Shaping a Nanobody Against Acetyl-CoA Synthetase

Our starting design is a nanobody that sits against acetyl-CoA synthetase from Halorhabdus mainly through its long CDR3 loop. Every structure and binding effect here is computed, and none has been measured.

Target sequence: MDPEVLGDLVAPERRSEALAYRRADDRARSHTYESFCATAWKTANLLRLYGVHAGTTVGIVDAPKRPDGQPPTDPTRQATTPIPEVLLSFVGAGTLGANVQFDPAPPFDGGALLCPAAWSEAYETSAGCTTLAYGGPPTDPEVVHFESEFWSETPIAPPESVSPDAALVTTAREYTHEELLGAAQTFIEDVELEAGDAISIDARLGHPGTIAGGVVAPLVVGGTIHVGGNDVAVRIGDNGVDPDRIIQDDSDERDSPT

Starting nanobody: EVQLVESGGGVVQPGGSLRLSCAASGFILSYYQTYWYRQAAGIERELIASINPGGSTNYVDSVKGRFTISRDNSENTMYLQMNSLRAEDTGLYYCAAEYMRLLDDEDDPDPDYWGQGTLVTVSS

In silico complex, binder last:
């Protein structure tokens, strides 16, 4: 049975001891579907508490937990190493029927923005936007401390019902749950991805092809999102599959040389 | 300035007790997974106890029932109560802190901050 919406990928029947996420560096990190699925529900409930609902636009800054310096002026030129806070907020937002803009340019005019605490004062937002900060306690009392609020949440099913034609990822246009899941399924067939296979993400997360091939596809098959891994079945981006081959990104202007 | 400072080490007879303290400054300890490590001469540093932001504790088998990790958030300080000490408990004891995790599966610790260590000698 093929999933119809992103939230189907983190439903209780998906929970297992299989690995959903792994980071390979000097200190290998591994997280099971048990933990990943439960945490996606907690993250959805946290976002919901701060006004995220169907149709809300959620900005997610894909950055290290504690980045140096200032936010980049053109995030489309960054390699990405998505951390659990970023991935689980994407899945949580999608479970609520919200749509996600990755690395939005300031000022951001959506309902919620997730960013590193080190950068929370650099992102100008509209009056109705709630900023949630990861990677450290924010100094501004109006900024939500993401991890602190997360520990008080419970992993109960979010009550939202989401249509497959709801927007999930937004760039120059909206990409629906149905489009991203459909592209992921085609990609799974093309590369013969199987349960337990790992996919490495070496392209920017804000590209819809990266989401479909690097995030959705492994979750569909019960595979592993393997950040920084060399021992992988498939690589998205450098030395692997071009995200445009999975879904064309209509906002290609960010790739123009200057 | 961020610091972790251990204290309370010393010389004790087998069967004795010590209480180690780890005082944090420059950050709020209760937002961190916190750890005690020990290092005997010629051996790699070994994780022996942990306490997470929610207060759940874990211990290696060699110290279970003898050592107790705890935290006092009002004093921004973590403790290790060590009872029934043995000669093999001799070593440098380090505290360490890792910013709180969303995913709390069994993972190797990745501390952001380390103390300089306090020496415990158990000798007859």
């Amino acid at each position: 049975m093929d999933p119809e919406v992103l939230g189907d990928l983190v439903a209780p029947e998906r929970r297992s001891e299989a690995l959903a996420y792994r980071r390979a560096d000097d200190r290998a990190r591994s997280h099971t579907y048990e933990s990943f699925c439960a945490t996606a529900w907690k993250t959805a409930n946290l976002l919901r508490l701060y006004g995220v609902h169907a149709g809300t636009t959620v900005g997610i800054v894909d950055a290290p937990k504690r980045p140096d310096g200032q936010p980049p002026t053109d995030p489309t030129r960054q390699a990405t190493t998505p951390i659990p806070e970023v991935l689980l907020s994407f899945v949580g937002a999608g479970t609520l029927g919200a749509n996600v803009q990755f690395d939005p340019a300031p000022p951001f005019d959506g309902g919620a923005l997730l960013c590193p605490a080190a950068w929370s004062e650099a992102y100008e937002t509209s009056a109705g936007c709630t900023t949630l900060a990861y990677g450290g306690p924010p100094t501004d009392p109006e900024v939500v401390h993401f991890e602190s609020e997360f520990w008080s949440e419970t992993p109960i099913a979010p009550p939202e019902s989401v249509s497959p034609d709801a927007a999930l990822v937004t760039t120059a246009r909206e990409y629906t749950h149905e489009e991203l899941l459909g592209a992921a399924q085609t990609f799974i067939e093309d590369v013969e991805l199987e349960a337990g296979d790992a996919i490495s993400i070496d392209a920017r997360l804000g590209h819809p092809g990266t989401i479909a091939g690097g995030v959705v596809a492994p979750l569909v098959v019960g595979g592993t999102i393997h950040v920084g891994g060399n021992d992988v079945a498939v690589r998205i981006g450098d030395n692997g599959v071009d995200p445009d081959r999975i879904i064309q990104d209509d906002s290609d202007e960010r790739d123009s040389p200057t | 300035e961020v610091q972790l400072v251990e204290s309370g080490g010393g010389v004790v007879q087998p069967g004795g007790s010590l209480r180690l303290s780890c005082a944090a400054s420059g950050f709020i300890l209760s937002y961190y997974q916190t750890y005690w490590y020990r290092q005997a001469a010629g051996i790699e540093r070994e994780l022996i106890a942990s306490i997470n932001p929610g207060g759940s504790t874990n211990y290696v088998d060699s110290v279970k029932g003898r050592f107790t990790i705890s935290r006092d958030n009002s004093e921004n300080t973590m403790y290790l109560q060590m009872n029934s000490l043995r000669a093999e408990d001799t070593g440098l004891y380090y505290c360490a802190a890792e910013y709180m995790r969303l995913l709390d599966d069994e993972d190797d610790p990745d501390p952001d901050y380390w103390g300089q260590g306090t020496l415990v000698t158990v000798s007859s």

Numbering runs sequentially along each chain, without an antibody scheme. Binder L102 and L103 occupy a largely hydrophobic patch around target P84, L88, F146 and F150. Binder Y99 hydrogen-bonds nearby, while the loop's aspartates meet target R27, R29 and H31. Each variant is compared with the parent sequence, the best design so far.

Problem: With Y31F+D105L+P109I, is binding to the target tightened or loosened?

Solution: Loosened, by the look of the prediction. In the parent, Y31 rests against target P137 and H145, D105 hydrogen-bonds to target T32 and S35, and P109 makes only glancing contact. Leucine's side chain cannot supply those bonds, which may contribute, but the variant cannot be placed reliably.

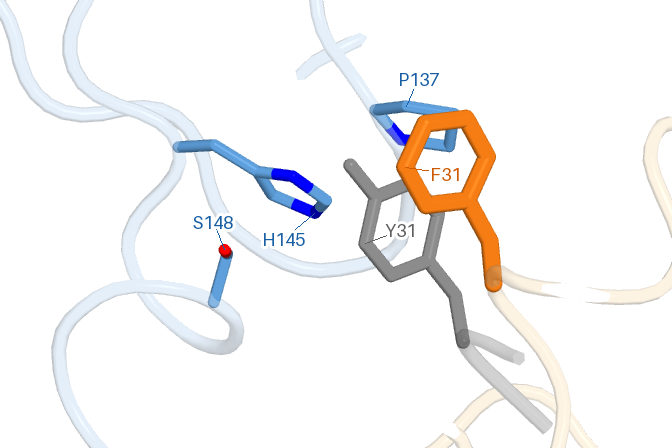
Y31F beside target P137, H145 and S148, with the old side chain gray, the new one orange and target residues blue. Each close-up shows one of several predicted models, with close polar atoms joined by dashes; the text counts only contacts that most of the models share.

Problem: True or false: E106H+P109D strengthens binding to the target.

Solution: False; predicted binding gets far weaker. Binder E106 only grazes target S30, and P109 grazes target R27 and R29. Such light contacts do not explain the loss, and the new arrangement is uncertain.

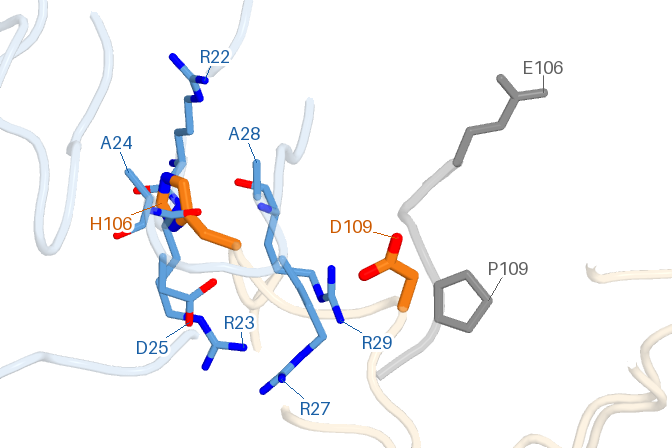
E106H+P109D laid onto the parent's pose, near target R27, A28 and R29.

Problem: Is the N52S+P109L+D110Y variant a stronger binder than the parent sequence?

Solution: No, it is predicted to be much weaker. Binder N52 brushes target W151 and P109 is similarly peripheral, but D110 forms salt bridges with target R27 and R29. Tyrosine removes that charge and adds bulk, though without a dependable pose we cannot single it out.

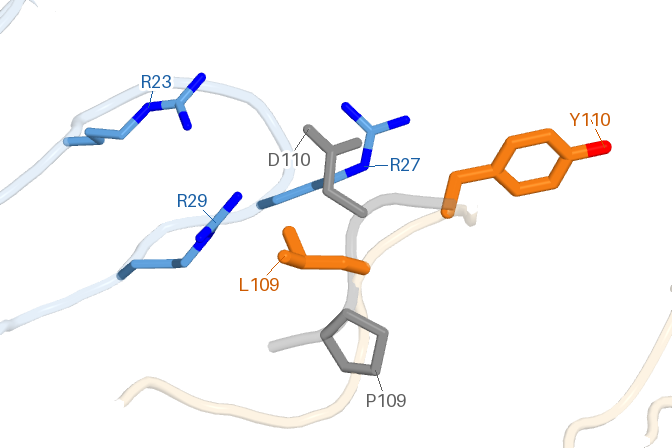
P109L+D110Y near target R23, R27 and R29.

Problem: Could G54E+Y99N+L102F give the binder a tighter hold on the target?

Solution: No, a looser hold is expected. Binder G54 scarcely reaches target W151, whereas Y99 hydrogen-bonds to target H145, E147 and the G136 backbone, and L102 nestles against target F146 and F150. Asparagine may be too short, or phenylalanine too large; their contacts remain unresolved.

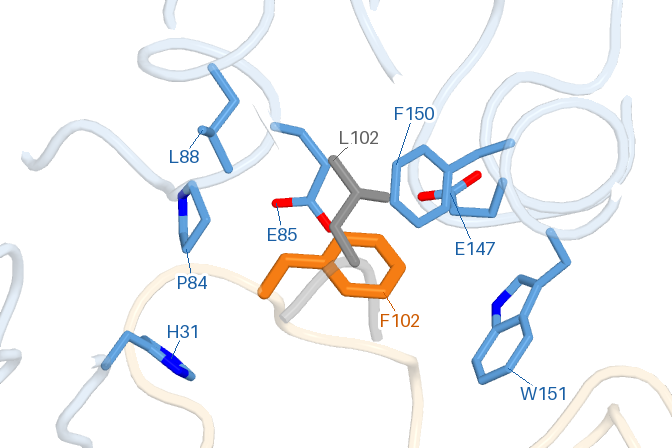
L102F laid onto the parent's pose, among target P84, E85, L88 and F150.

Problem: Does the M100L+R101T variant bind the target more tightly than the parent sequence?

Solution: No; computed binding is weaker. Binder M100 lies against target E147 and W151, while R101 makes a backbone hydrogen bond with W151 and sits near the like-charged target R29. Threonine should ease that repulsion, so perhaps branched leucine fits less well than flexible methionine. No trustworthy pose settles the matter.

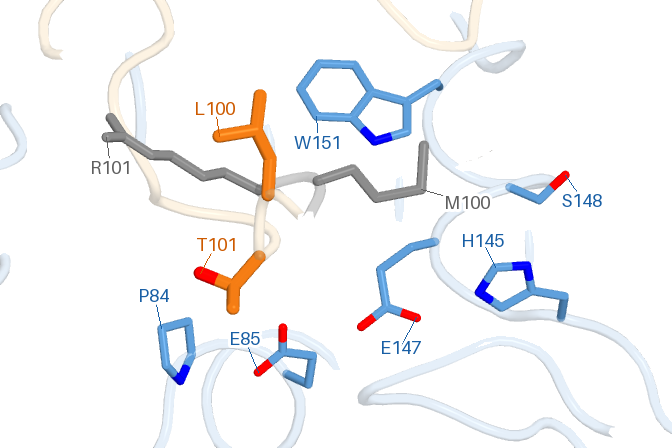
M100L+R101T near target E147, S148 and W151.

Problem: With Y31K+R101T, is binding tightened or loosened?

Solution: Greatly loosened, as modelled. Lysine replaces the binder's aromatic ring against target P137 and H145 with a flexible, charged chain. Lost packing is plausible, but R101T comes with it and the variant's placement is unclear.

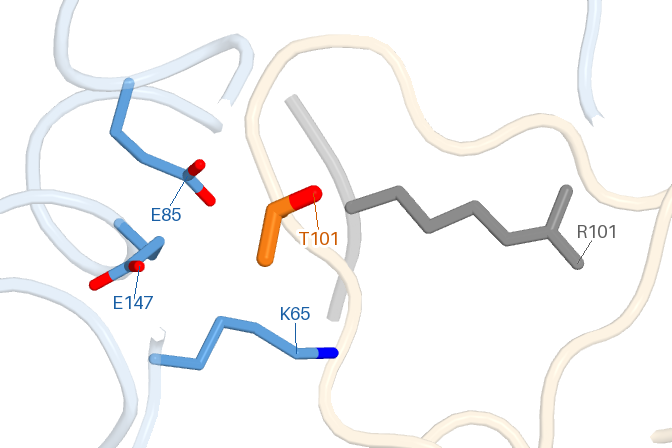
R101T near target K65, E85 and E147.

Problem: True or false: L102W+D107Y strengthens binding.

Solution: False; expected binding falls sharply. Tryptophan may overfill binder L102's place among target L88, F146 and F150. Tyrosine may also disrupt binder D107's hydrogen bonds to target H31 and the S30 backbone. Both are inferences, since no convincing pose emerges.

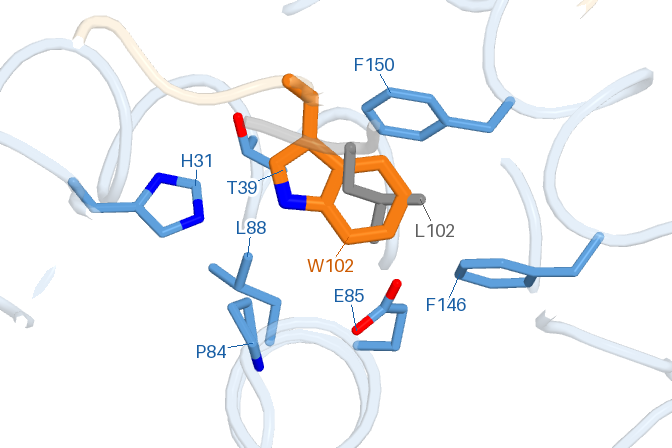
L102W among target L88, F146 and F150.

Problem: Is the I28A+P53I+L103F variant a stronger binder than the parent sequence?

Solution: Yes, it is predicted to be stronger, and it becomes the parent. Binder F103 keeps leucine's contacts with target H31, S35, T39, P84 and L88 and also reaches F36, suggesting that the ring fills the patch better. Binder position 28 has no lasting contact either way, I53 loses proline's contact with target W151, and L102 loses target T39. The improvement belongs to the combination.

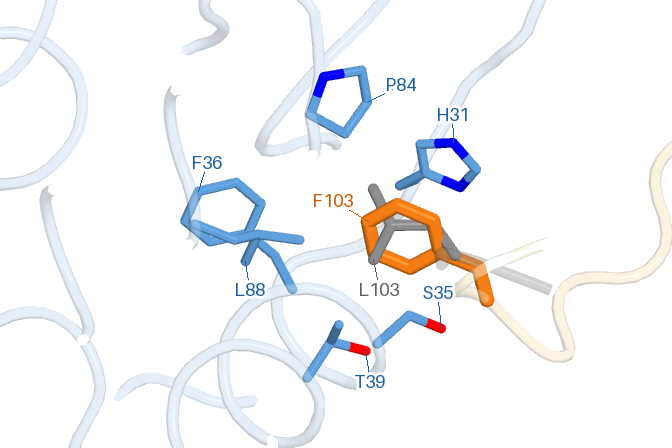
L103F among target H31, F36, P84 and L88.

Problem: Could Y31N+L102G+D112L give the binder a tighter hold?

Solution: No, the modelled hold is far looser. Glycine removes the binder side chain lying against target E85, F146 and F150, and asparagine removes the ring beside target P137 and H145. Binder D112 has no persistent contact in this parent. Lost packing seems likely, although the new pose is uncertain.

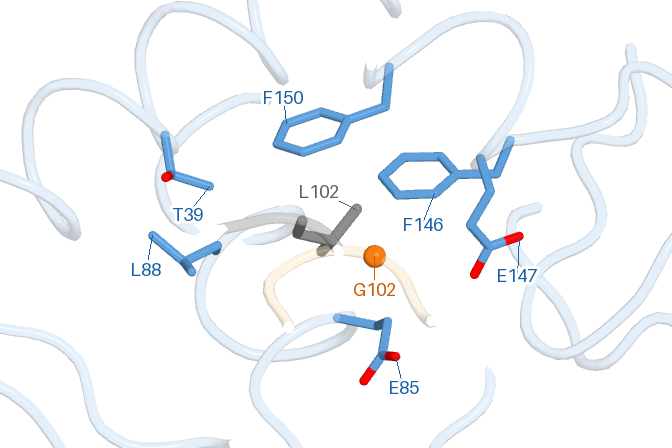
L102G near target E85, F146 and F150.

Problem: Does the E98Q+Y99F+F103L variant bind more tightly than the parent sequence?

Solution: No; predicted binding is much weaker. The binder gives up E98's salt bridge with target R29, the ring that reaches target F36, and Y99's hydroxyl, a likely participant in hydrogen bonding around target H145 and E147. With no reliable placement, we cannot separate their effects.

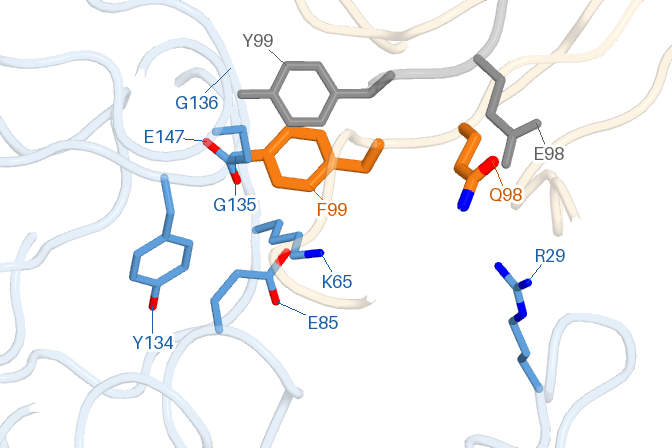
E98Q+Y99F near target R29, G136 and E147.

Problem: With M100L+R101T+F103L, is binding tightened or loosened?

Solution: Loosened a great deal, the prediction says. The earlier unfavorable pair returns, now with the removal of the binder ring touching target F36. Altering M100, which here contacts target E147, S148 and W151, may again cost packing, but the new contacts are unknown.

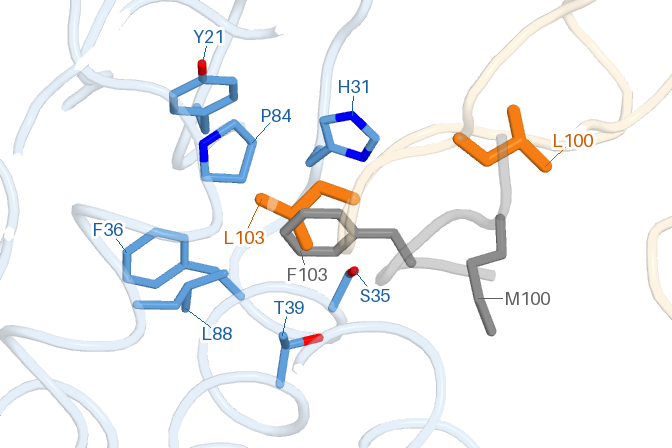
M100L+F103L with target H31, F36, P84 and L88.

Problem: True or false: L102V+F103S+D110N strengthens binding.

Solution: True, computed binding improves, and all three replacements carry forward. Binder V102 retains contact with target E85, F146 and F150, S103 only skims the surface, and N110 trades a salt bridge with target R29 for a hydrogen bond to the R27 backbone. The pose shifts: binder M100 gains a backbone hydrogen bond with target W151, while D105 loses its bonds to target H31 and S35. Reseating may offset the lost ring, though the contacts alone do not explain the gain.

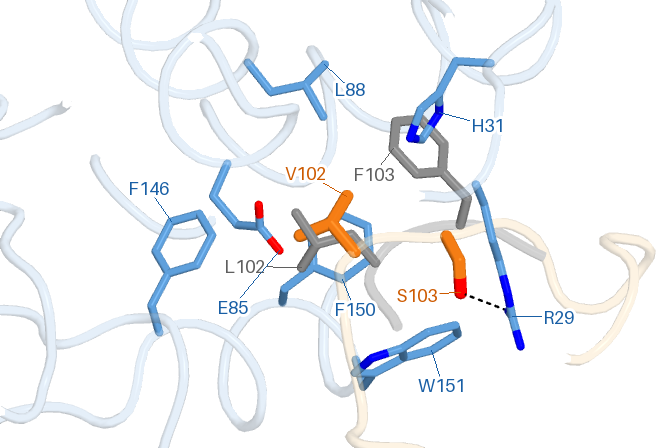
L102V+F103S among target H31, E85, F146 and F150.

Problem: Is the Q33A+G54T+R101T variant a stronger binder than the parent sequence?

Solution: Yes, stronger as modelled, and it becomes the parent. Binder T54 reaches target W151 and S152, where glycine had no lasting contact. A33 gives up a faint touch on target W151, while T101 preserves the backbone bond to it. The pose moves again: binder I53 meets target S148, V102 meets target P84, S103 hydrogen-bonds to target H31, and M100 leaves target E147. Since R101T also appears in unfavorable variants, its value may depend on context.

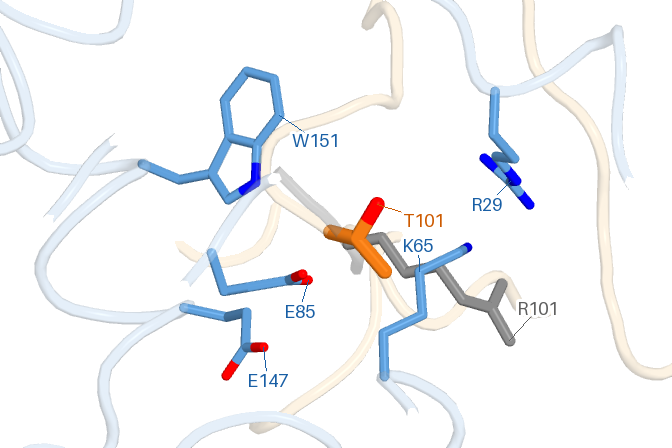
R101T near target R29, E147 and W151.

Problem: Could E98Q+E106P give the binder a tighter hold?

Solution: Yes, a tighter hold is predicted, and both replacements stay. Binder position 98 has no persistent contact before or after, and P106 rests on target W151 as glutamate did. Binder T101 gains a hydrogen bond to target R29. Proline may suit the aromatic surface better and stiffen the loop, though neither replacement is tested alone.

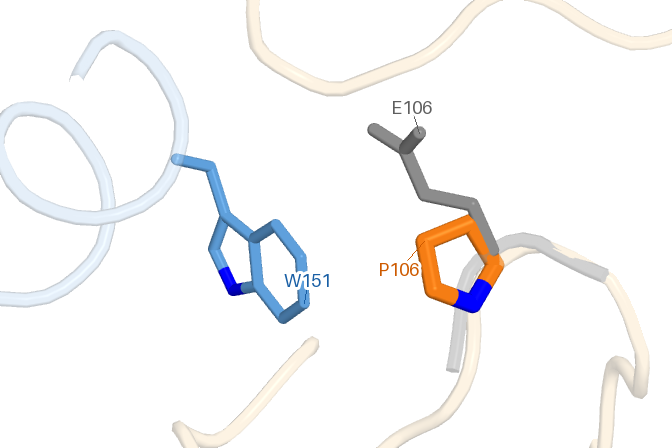
E106P beside target W151.

This last variant is the best overall, predicted to bind far better than the start, with moderate confidence in its interface. It carries I28A+Q33A+P53I+G54T+E98Q+R101T+L102V+L103S+E106P+D110N.

Final nanobody: EVQLVESGGGVVQPGGSLRLSCAASGFALSYYATYWYRQAAGIERELIASINITGSTNYVDSVKGRFTISRDNSENTMYLQMNSLRAEDTGLYYCAAQYMTVSDDPDDPNPDYWGQGTLVTVSS

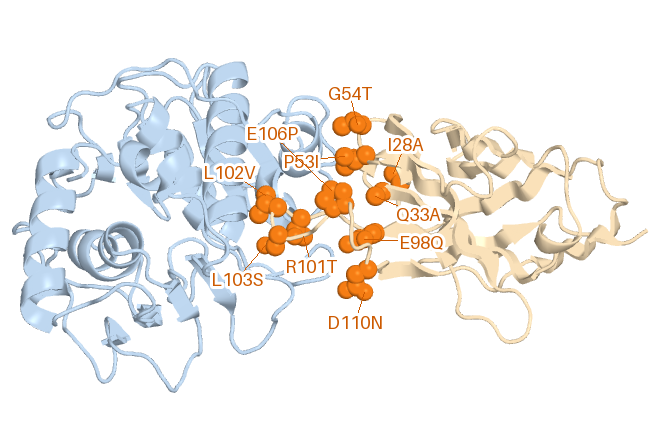
The final complex, with the target pale blue, the binder pale orange and side chains that differ from the start as orange spheres.

What, then, does this target want? The predictions favor tyrosine at binder position 31, against target P137 and H145, and at 99, bonding to target G136, H145 and E147. They favor a modest aliphatic side chain at 102, beside target F146 and F150. Around target S148, W151 and S152 they favor uncharged packing from binder I53, T54, M100 and P106. In the final pose, small hydroxyl-bearing side chains at binder 101 and 103 suit target R29 and H31.

The predictions disfavor combinations that replace binder Y31, Y99, M100 or P109, or put glycine or a large aromatic at 102. Because every variant changes several positions, these preferences are inferences from combinations.